# Designing a minibinder for a Clostridium tetani sigma factor

The target is an RNA polymerase sigma factor from Clostridium tetani.

Target sequence: MMLNRNKNKDKSKHFNQLVSMIWPDVVKYIFSITKNETLTEDVLQNTLIIAYKNFSKLKDIDKFKSWVFTIARRESITLIKKYKREVTIKNNIIEIIPDENFSLPEQCILREELIML

Starting binder: DDSDDERALFRIIRLMQELFQFFFKLIEEVEEELEENGNGDEDEIIVRVFEKFRKNSKDRLKDYMEEEKEERRRRQ

Here is the predicted structure of the unmutated complex.
């Protein structure tokens, strides 16, 4: 009984092993929702923090991948909504897409430079 | 448009390969710090370590994009 639950003493090592097996799939999943490199990075970080803090509560280790995907989906939706809300509050009535106080994903800047030099 | 999404995804995956090596080190540091510091607030230690990860990954994303700009200029 206690031997199986004592995996929590090696939490970080076990967590890292499991994440290393799935992280490319997690990134692909988040990007399919956000379509934005910067948001994907932010969602991924939040997902990993939440997963790490709650890892000891996961009773069925075989469900680790699906459990992380559930967190990632929720965090993707949450951050997209937060991002849109912050634009609306700061701009009042202007645009859905931010123009100044959002660091627009640097890919938008890079895309313009890709076209012209 | 699917090809544009694939290129962006490929860039993110390459960037994240480097950042996961750093992330795995930070996670191990959390466990070591919790073992050494019995007085520390676990949530505060976790937040502090992950804030370092967040800053590092944003800095690396900026550097990566700047390197791509420079490489394009050199190819001209």
């Amino acid at each position: 009984m206690m031997l199986n639950r004592n995996k929590n003493k090696d939490k970080s090592k076990h967590f890292n092993q499991l994440v290393s097996m799935i992280w490319p799939d997690v990134v692909k999943y988040i990007f399919s929702i956000t379509k934005n490199e910067t948001l994907t990075e932010d969602v991924l970080q939040n997902t990993l923090i939440i997963a790490y803090k709650n890892f000891s509560k996961l009773k069925d280790i075989d469900k680790f991948k699906s459990w992380v995907f559930t967190i990632a989906r929720r965090e993707s939706i949450t951050l997209i909504k937060k991002y849109k809300r912050e634009v609306t509050i700061k701009n009042n009535i202007i645009e859905i897409i931010p123009d100044e106080n959002f660091s627009l994903p640097e890919q938008c800047i890079l895309r313009e430079e890709l076209i012209m030099l | 448009d699917d090809s544009d999404d694939e290129r962006a995804l490929f860039r993110i995956i390459r960037l994240m390969q480097e950042l996961f090596q750093f992330f795995f080190k930070l996670i191990e540091e959390v466990e070591e710090e919790l073992e050494e510091n019995g007085n520390g607030d676990e949530d505060e230690i976790i937040v502090r370590v992950f804030e370092k990860f967040r800053k590092n990954s944003k800095d690396r994303l900026k550097d990566y994009m700047e390197e791509e700009k420079e490489e394009r200029r050199r190819r001209q």

All structures and binding outcomes here are computed predictions, with no experiment behind them.

## Methionine 16 to glycine

The binder's Met16 packs against target Trp23, Glu41 and Leu44. With glycine there, is predicted binding tightened or loosened?

Tightened, by the look of it. The binder shifts, Gly16's backbone hydrogen-bonds to target Trp23, and binder Leu19 picks up target Leu44. Removing the side chain probably lets the helix settle closer. This mutant becomes the incumbent, the design to beat.

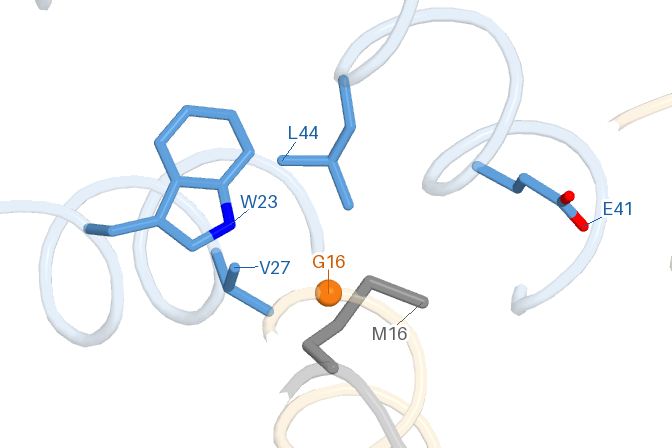
Methionine 16 to glycine near target Trp23, Val27, Glu41 and Leu44, with the old side chain gray, the new orange and the target blue. Only one of the repeated predictions is pictured each time, with dashes for its possible hydrogen bonds; the description keeps to bonds found in a majority of the models.

## Leucine 15 to asparagine

Binder Leu15 rests on target Glu41. Would you agree that asparagine should bind better?

Disagree; the prediction is about equal. Asn15 hydrogen-bonds to the same glutamate, apparently an even trade for the packing. The incumbent stays.

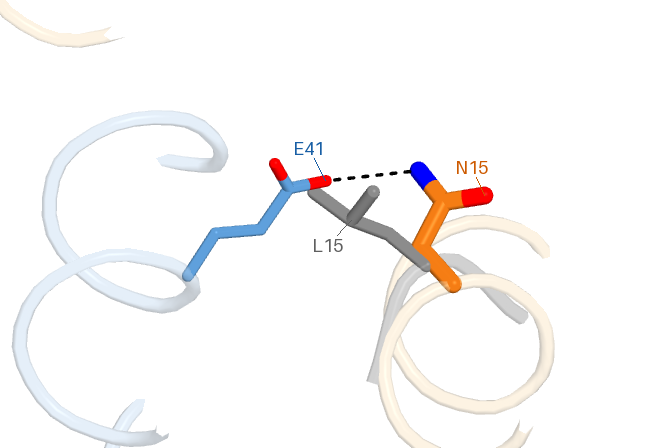
Leucine 15 to asparagine beside target Glu41.

## Phenylalanine 20 to leucine, isoleucine 46 to valine, phenylalanine 53 to histidine

Binder Phe20 touches target Asn16, Val19, Ser20 and Trp23; Ile46 touches target Tyr52 and Lys53; Phe53 touches target Gln45, Leu48 and Ile49. Is this mutant predicted to bind more strongly?

Yes, far more strongly, and it becomes the incumbent. In a shifted pose, Leu20 meets target Val19, Trp23 and Leu48, Val46 keeps the same partners, and His53 has no steady contact. Less bulk may let the helices seat better, though this mutant alone cannot apportion credit.

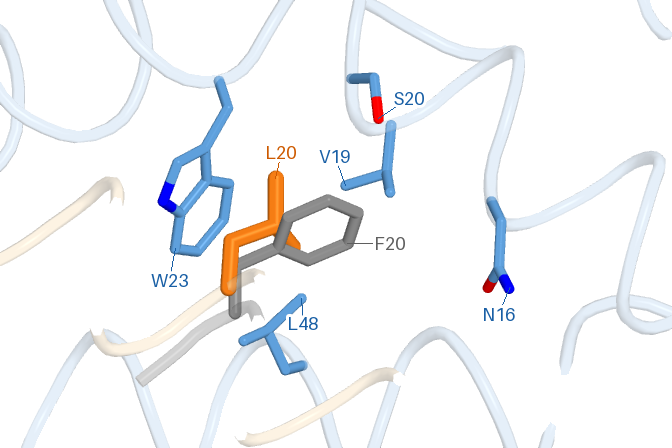
Phenylalanine 20 to leucine among target Val19, Trp23 and Leu48.

## Glutamate 35 to glycine, arginine 54 to glutamine, lysine 62 to methionine

Binder Glu35 pairs with target Lys9. Arg54 forms a salt bridge with target Asp42 and hydrogen bonds with Gln45 and Asn46, while Lys62 has no steady partner. Is the prediction better, worse or a tie?

Worse. Gln54 retains target Gln45 and Asn46, and Met62 grazes target Glu86, but the salt bridges vanish, a plausible cost.

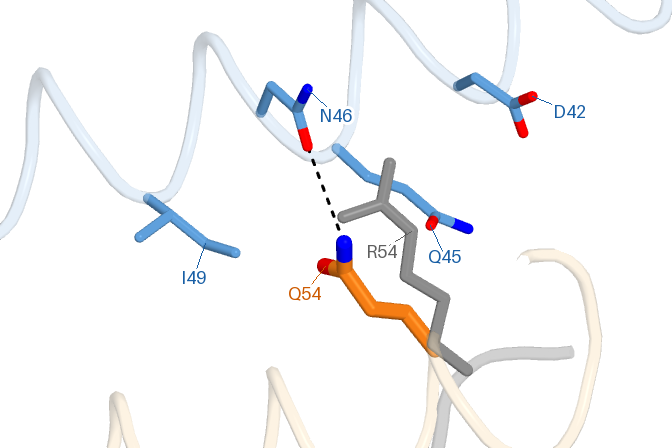
Arginine 54 to glutamine near target Asp42, Gln45 and Asn46.

## Glutamate 31 to tyrosine, glycine 38 to glutamine

Binder Glu31 lies against target Lys9 and hydrogen-bonds to Ser12; Gly38 makes no lasting contact. What are these substitutions likely to do to binding?

Diminish it, the model predicts. The pose moves, Tyr31 reaches target Arg5, Asn8 and Lys9, and Gln38 brushes Arg5. Losing the serine bond and a negative charge near lysine may outweigh those additions.

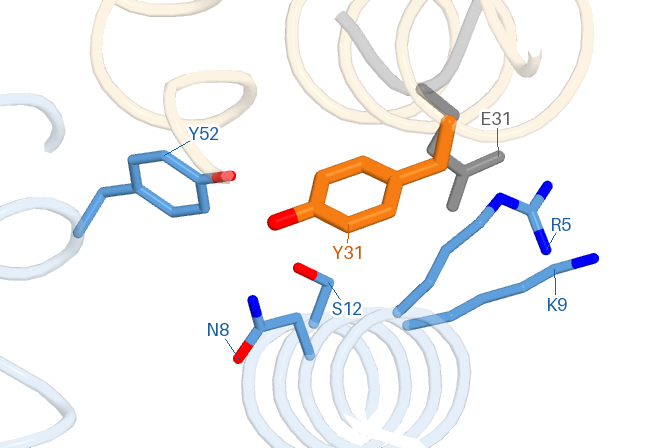
Glutamate 31 to tyrosine near target Arg5, Asn8, Lys9 and Ser12, with the old binder overlaid on the new pose.

## Histidine 53 to phenylalanine

Binder His53 has no steady partner. Does restoring phenylalanine tighten or loosen predicted binding?

It loosens it. Phe53 regains target Gln45, Leu48 and Ile49, but the binder shifts and its Phe23 leaves target Phe15. Histidine thus seems to contribute to the earlier gain, perhaps by permitting a better overall fit.

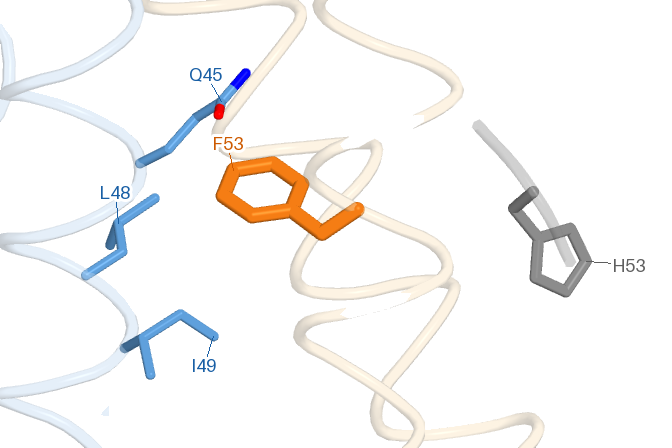
Histidine 53 to phenylalanine near target Gln45, Leu48 and Ile49, with the old binder overlaid on the new pose.

## Arginine 54 to proline

From a binder loop, Arg54 holds target Asp42, Gln45 and Asn46. Would you agree that proline should bind better?

Disagree; it is predicted to bind worse. Pro54 holds none of them, lacking arginine's charge, reach and hydrogen-bond donors, which probably explains the drop.

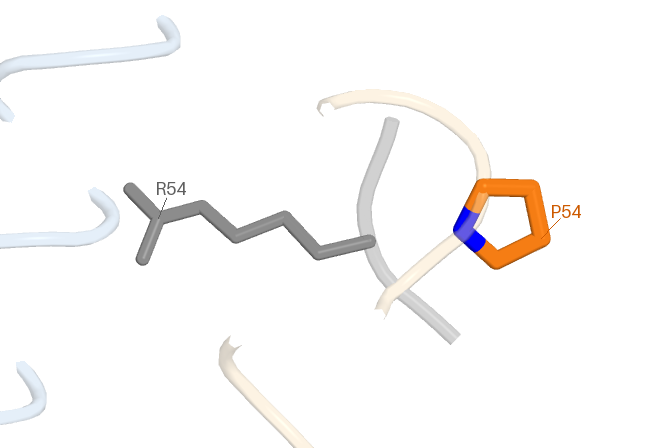
Arginine 54 to proline, with the old binder overlaid on the new pose and no target residue close enough to draw.

## Arginine 60 to histidine, glutamate 67 to arginine

Binder Arg60 pairs with target Asp42. Glu67 hydrogen-bonds to the backbone of target Glu37 and Thr38, despite Glu37's like charge. Is this mutant predicted to bind more strongly?

No, far more weakly. Neither new residue finds a steady partner, and binder Arg54 also loses target Asp42. Relieving the repulsion apparently cannot repay the lost bonds.

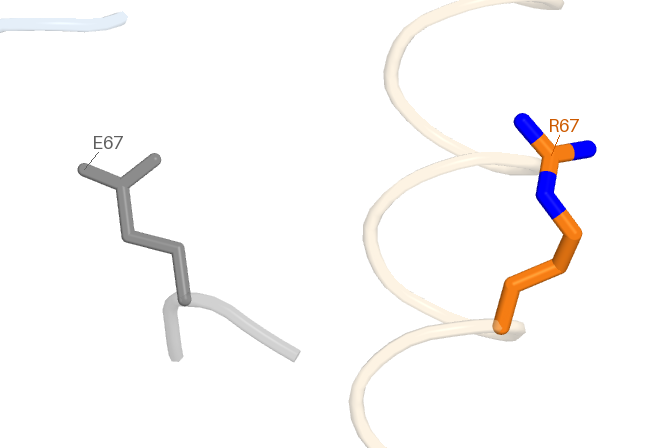
Glutamate 67 to arginine, with the old binder overlaid on the new pose and no target residue close enough to draw.

## Arginine 54 to lysine, lysine 62 to alanine

Binder Arg54 engages target Asp42, Gln45 and Asn46, while Lys62 is unengaged. Is the prediction better, worse or a tie?

Worse. Neither Lys54 nor Ala62 holds the target. Positive charge alone seems insufficient at 54, where arginine's branched tip can bond in several directions.

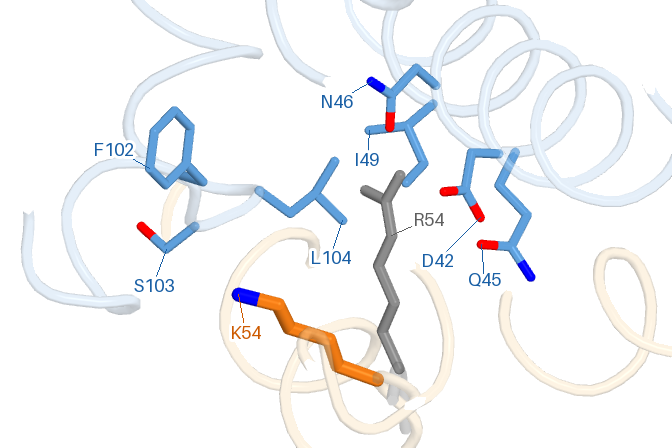
Arginine 54 to lysine near target Asp42, Gln45 and Asn46.

## Isoleucine 13 to proline, leucine 34 to tryptophan, leucine 61 to valine

Binder Ile13 sits against target Lys28, Leu34 grazes target Asn8, and Leu61 meets target Glu86. What is the likely effect on binding?

A large predicted loss. Trp34 and Val61 keep those partners, but Pro13 loses its own, and neighboring Ile12 leaves target Val27 and Thr40. Proline distorting the first helix is the chief suspect, though untested alone.

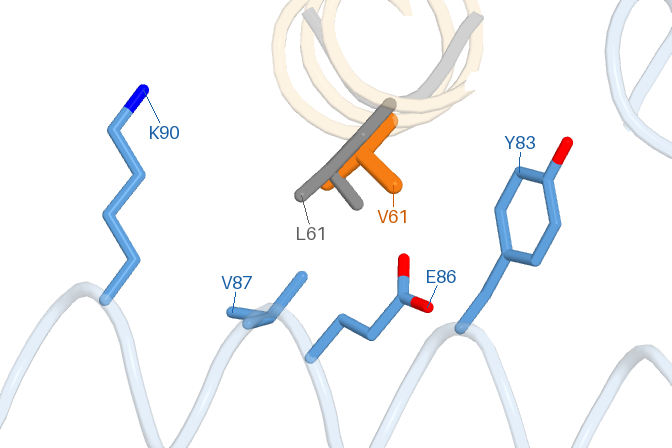
Leucine 61 to valine near target Tyr83, Glu86, Val87 and Lys90.

## Leucine 15 to tryptophan, leucine 20 to valine, leucine 61 to valine

Binder Leu15 brushes target Glu37, Leu20 fits against target Val19, Trp23 and Leu48, and Leu61 meets target Glu86. Is predicted binding tightened or loosened?

Loosened. Trp15 spreads over target Glu37, Thr40 and Glu41, and Val61 adds target Tyr83, but Val20 keeps only Trp23, and binder Gly16 loses its hydrogen bond. Valine may be too short at 20, or tryptophan too bulky at 15.

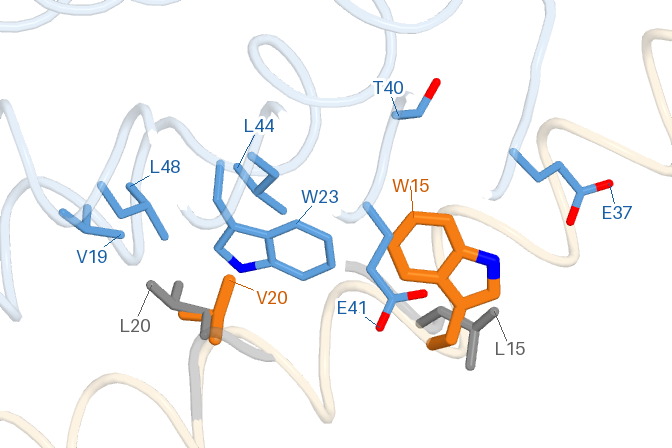
Leucine 20 to valine and leucine 15 to tryptophan near target Val19, Trp23, Glu37, Glu41 and Leu48.

## Isoleucine 27 to leucine

Binder Ile27 leans on target Tyr52. Would you agree that leucine should bind better?

Disagree; the prediction is about equal, so the incumbent stays. Similarly hydrophobic, Leu27 covers the same ring. Binder Asp43 trades target Lys53 for Lys11 and Tyr52, with no evident net benefit.

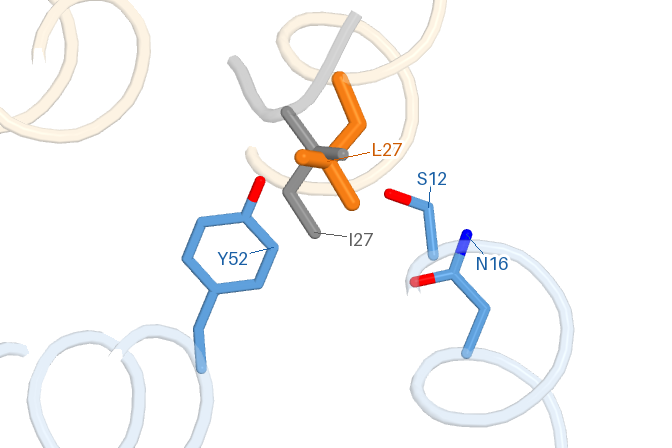
Isoleucine 27 to leucine near target Ser12, Asn16 and Tyr52.

## Phenylalanine 24 to asparagine, methionine 65 to valine

Binder Phe24 covers target Asn16 and Val19, and Met65 touches target Val87 and Lys90. Is this mutant predicted to bind more strongly?

No, it appears comparable and is not kept. Asn24 retains only Asn16, and Val65 just grazes Val87, suggesting that neither large side chain is essential.

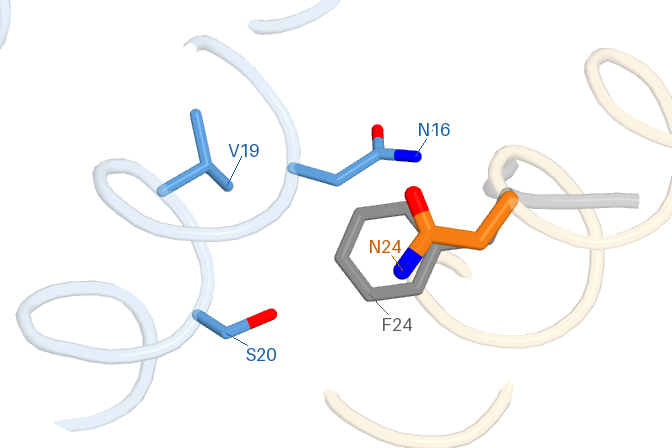
Phenylalanine 24 to asparagine near target Asn16, Val19 and Ser20.

## Phenylalanine 23 to tyrosine

Binder Phe23 nestles among target Phe15, Leu48, Ile49 and Tyr52. With tyrosine, is the prediction better, worse or a tie?

Worse. Tyr23 keeps only Leu48. This hydrophobic pocket probably has no comfortable place for a hydroxyl.

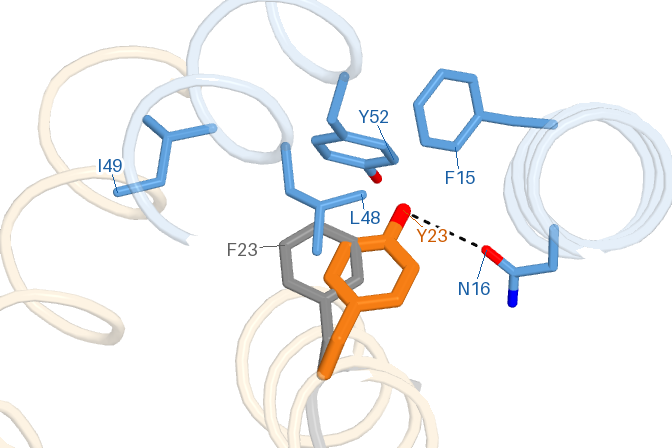
Phenylalanine 23 to tyrosine among target Phe15, Leu48, Ile49 and Tyr52.

## Glutamine 17 to glutamate, aspartate 43 to glutamate, glutamate 67 to lysine

Binder Gln17 skims target Trp23 and Pro24, Asp43 touches target Lys53, and Glu67 hydrogen-bonds to target Glu37 and Thr38. What is likely to happen to binding?

It is predicted to diminish. Glu17 and Glu43 change little locally, while Lys67 disengages. Lysine cannot accept hydrogen bonds as glutamate does, making 67 the likeliest cause.

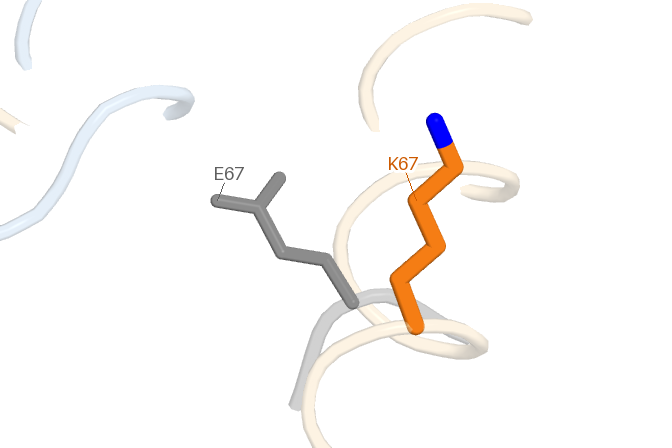
Glutamate 67 to lysine, with the old binder overlaid on the new pose and no target residue close enough to draw.

## Glutamate 31 to lysine, valine 47 to methionine, phenylalanine 50 to glutamate

Binder Glu31 contacts target Lys9 and Ser12, Val47 grazes target Lys53, and Phe50 rests on target Ile49. Is predicted binding tightened or loosened?

Loosened. Lys31 keeps Ser12 but leaves Lys9, Met47 has no steady partner, and Glu50 keeps Ile49 while pairing with Lys53. Repulsion between the lysines at binder 31 and target 9 could contribute, as could losing the ring at 50.

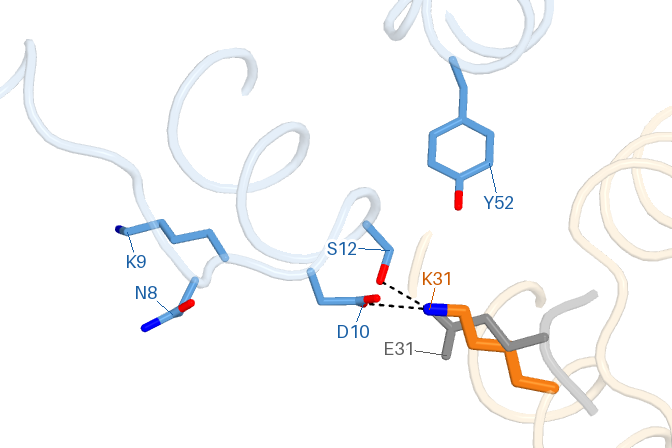
Glutamate 31 to lysine near target Asn8, Lys9 and Ser12.

## Alanine 8 to lysine, isoleucine 27 to leucine

Binder Ala8 touches target Phe31, and Ile27 touches target Tyr52. Would you agree that this mutant should bind better?

Agree; it is predicted to bind better and becomes the incumbent. Lys8 lies against target Glu37, Leu27 stays on Tyr52, and binder Asp43 again engages target Lys11 and Tyr52. Since Leu27 alone tied, Lys8 probably supplies the gain, alone or with Leu27, perhaps through charge attraction.

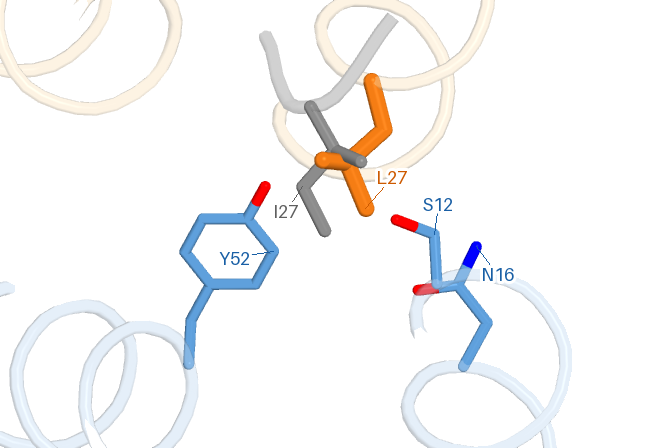
Isoleucine 27 to leucine near target Ser12, Asn16 and Tyr52.

## Glutamate 31 to asparagine, histidine 53 to phenylalanine, lysine 58 to arginine

Binder Glu31 contacts target Lys9 and Ser12; His53 and Lys58 lack steady partners. Is this mutant predicted to bind more strongly?

No, far more weakly. Asn31 keeps only Ser12, Phe53 meets target Gln45 and Leu48, and Arg58 stays unengaged. The pose shifts, parting binder Asp43 from target Lys11 and Tyr52. Phe53, unfavorable before, may share the blame.

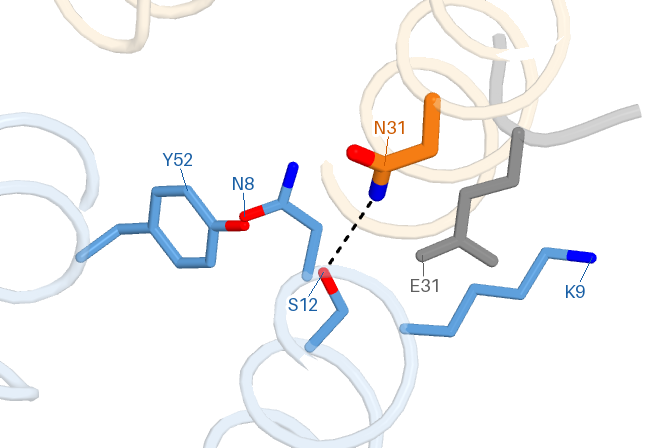
Glutamate 31 to asparagine near target Asn8, Lys9, Ser12 and Tyr52.

## Glutamate 31 to asparagine, lysine 58 to arginine

Here binder His53 stays, while Glu31, on target Lys9 and Ser12, and the unengaged Lys58 change. Is the prediction better, worse or a tie?

Far worse, so the drop does not require Phe53. Again Asn31 keeps only Ser12, and binder Asp43 loses its partners. With Arg58 making no steady contact, losing the acid at 31 is the likelier cause.

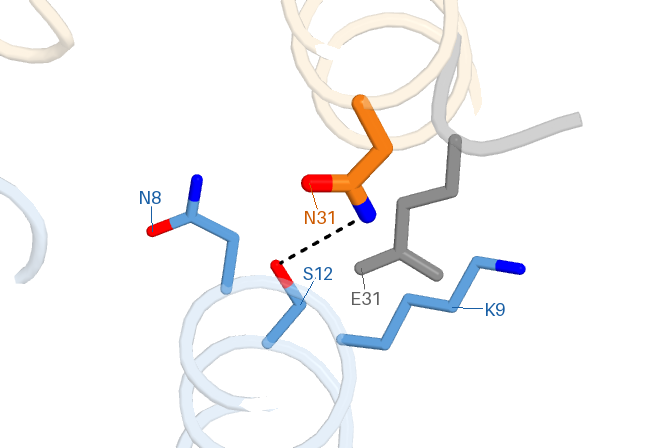
Glutamate 31 to asparagine near target Asn8, Lys9 and Ser12.

## What this target wants

The best design carries Lys8, Gly16, Leu20, Leu27, Val46 and His53. It is predicted to bind far better than the starting binder, with a confidently modelled interface.

Final binder: DDSDDERKLFRIIRLGQELLQFFFKLLEEVEEELEENGNGDEDEIVVRVFEKHRKNSKDRLKDYMEEEKEERRRRQ

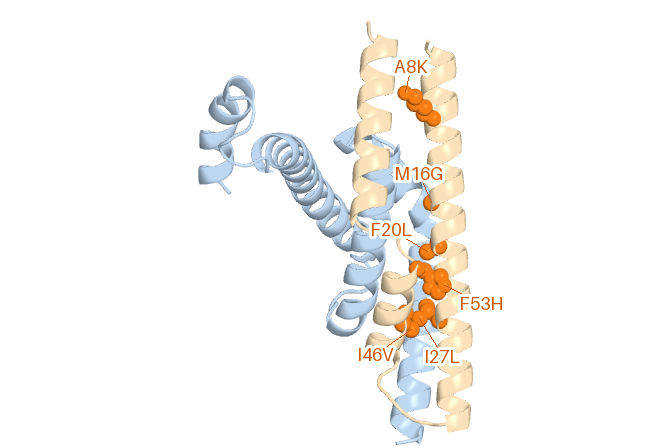
The final complex, with the target pale blue, the binder pale orange and side chains that differ from the start as orange spheres.

The predictions favor a close, hydrophobic fit along the binder's first helix: glycine at 16 beside target Trp23, leucine at 20 against target Val19, Trp23 and Leu48, and phenylalanine at 23 among target Phe15, Leu48 and Tyr52. Binder position 27 takes leucine or isoleucine, and 53 does better with histidine than phenylalanine, despite touching less.

Around this core, they favor arginine at binder 54 for target Asp42, Gln45 and Asn46. Evidence from combined substitutions also supports Lys8 near target Glu37, Arg60 at target Asp42, Glu31 at target Lys9 and Ser12, and Glu67 on the backbone of target Glu37 and Thr38.

They argue against a hydroxyl at binder 23, replacing Arg54 even with lysine, and probably against proline within the first helix or giving up the acids at 31 and 67.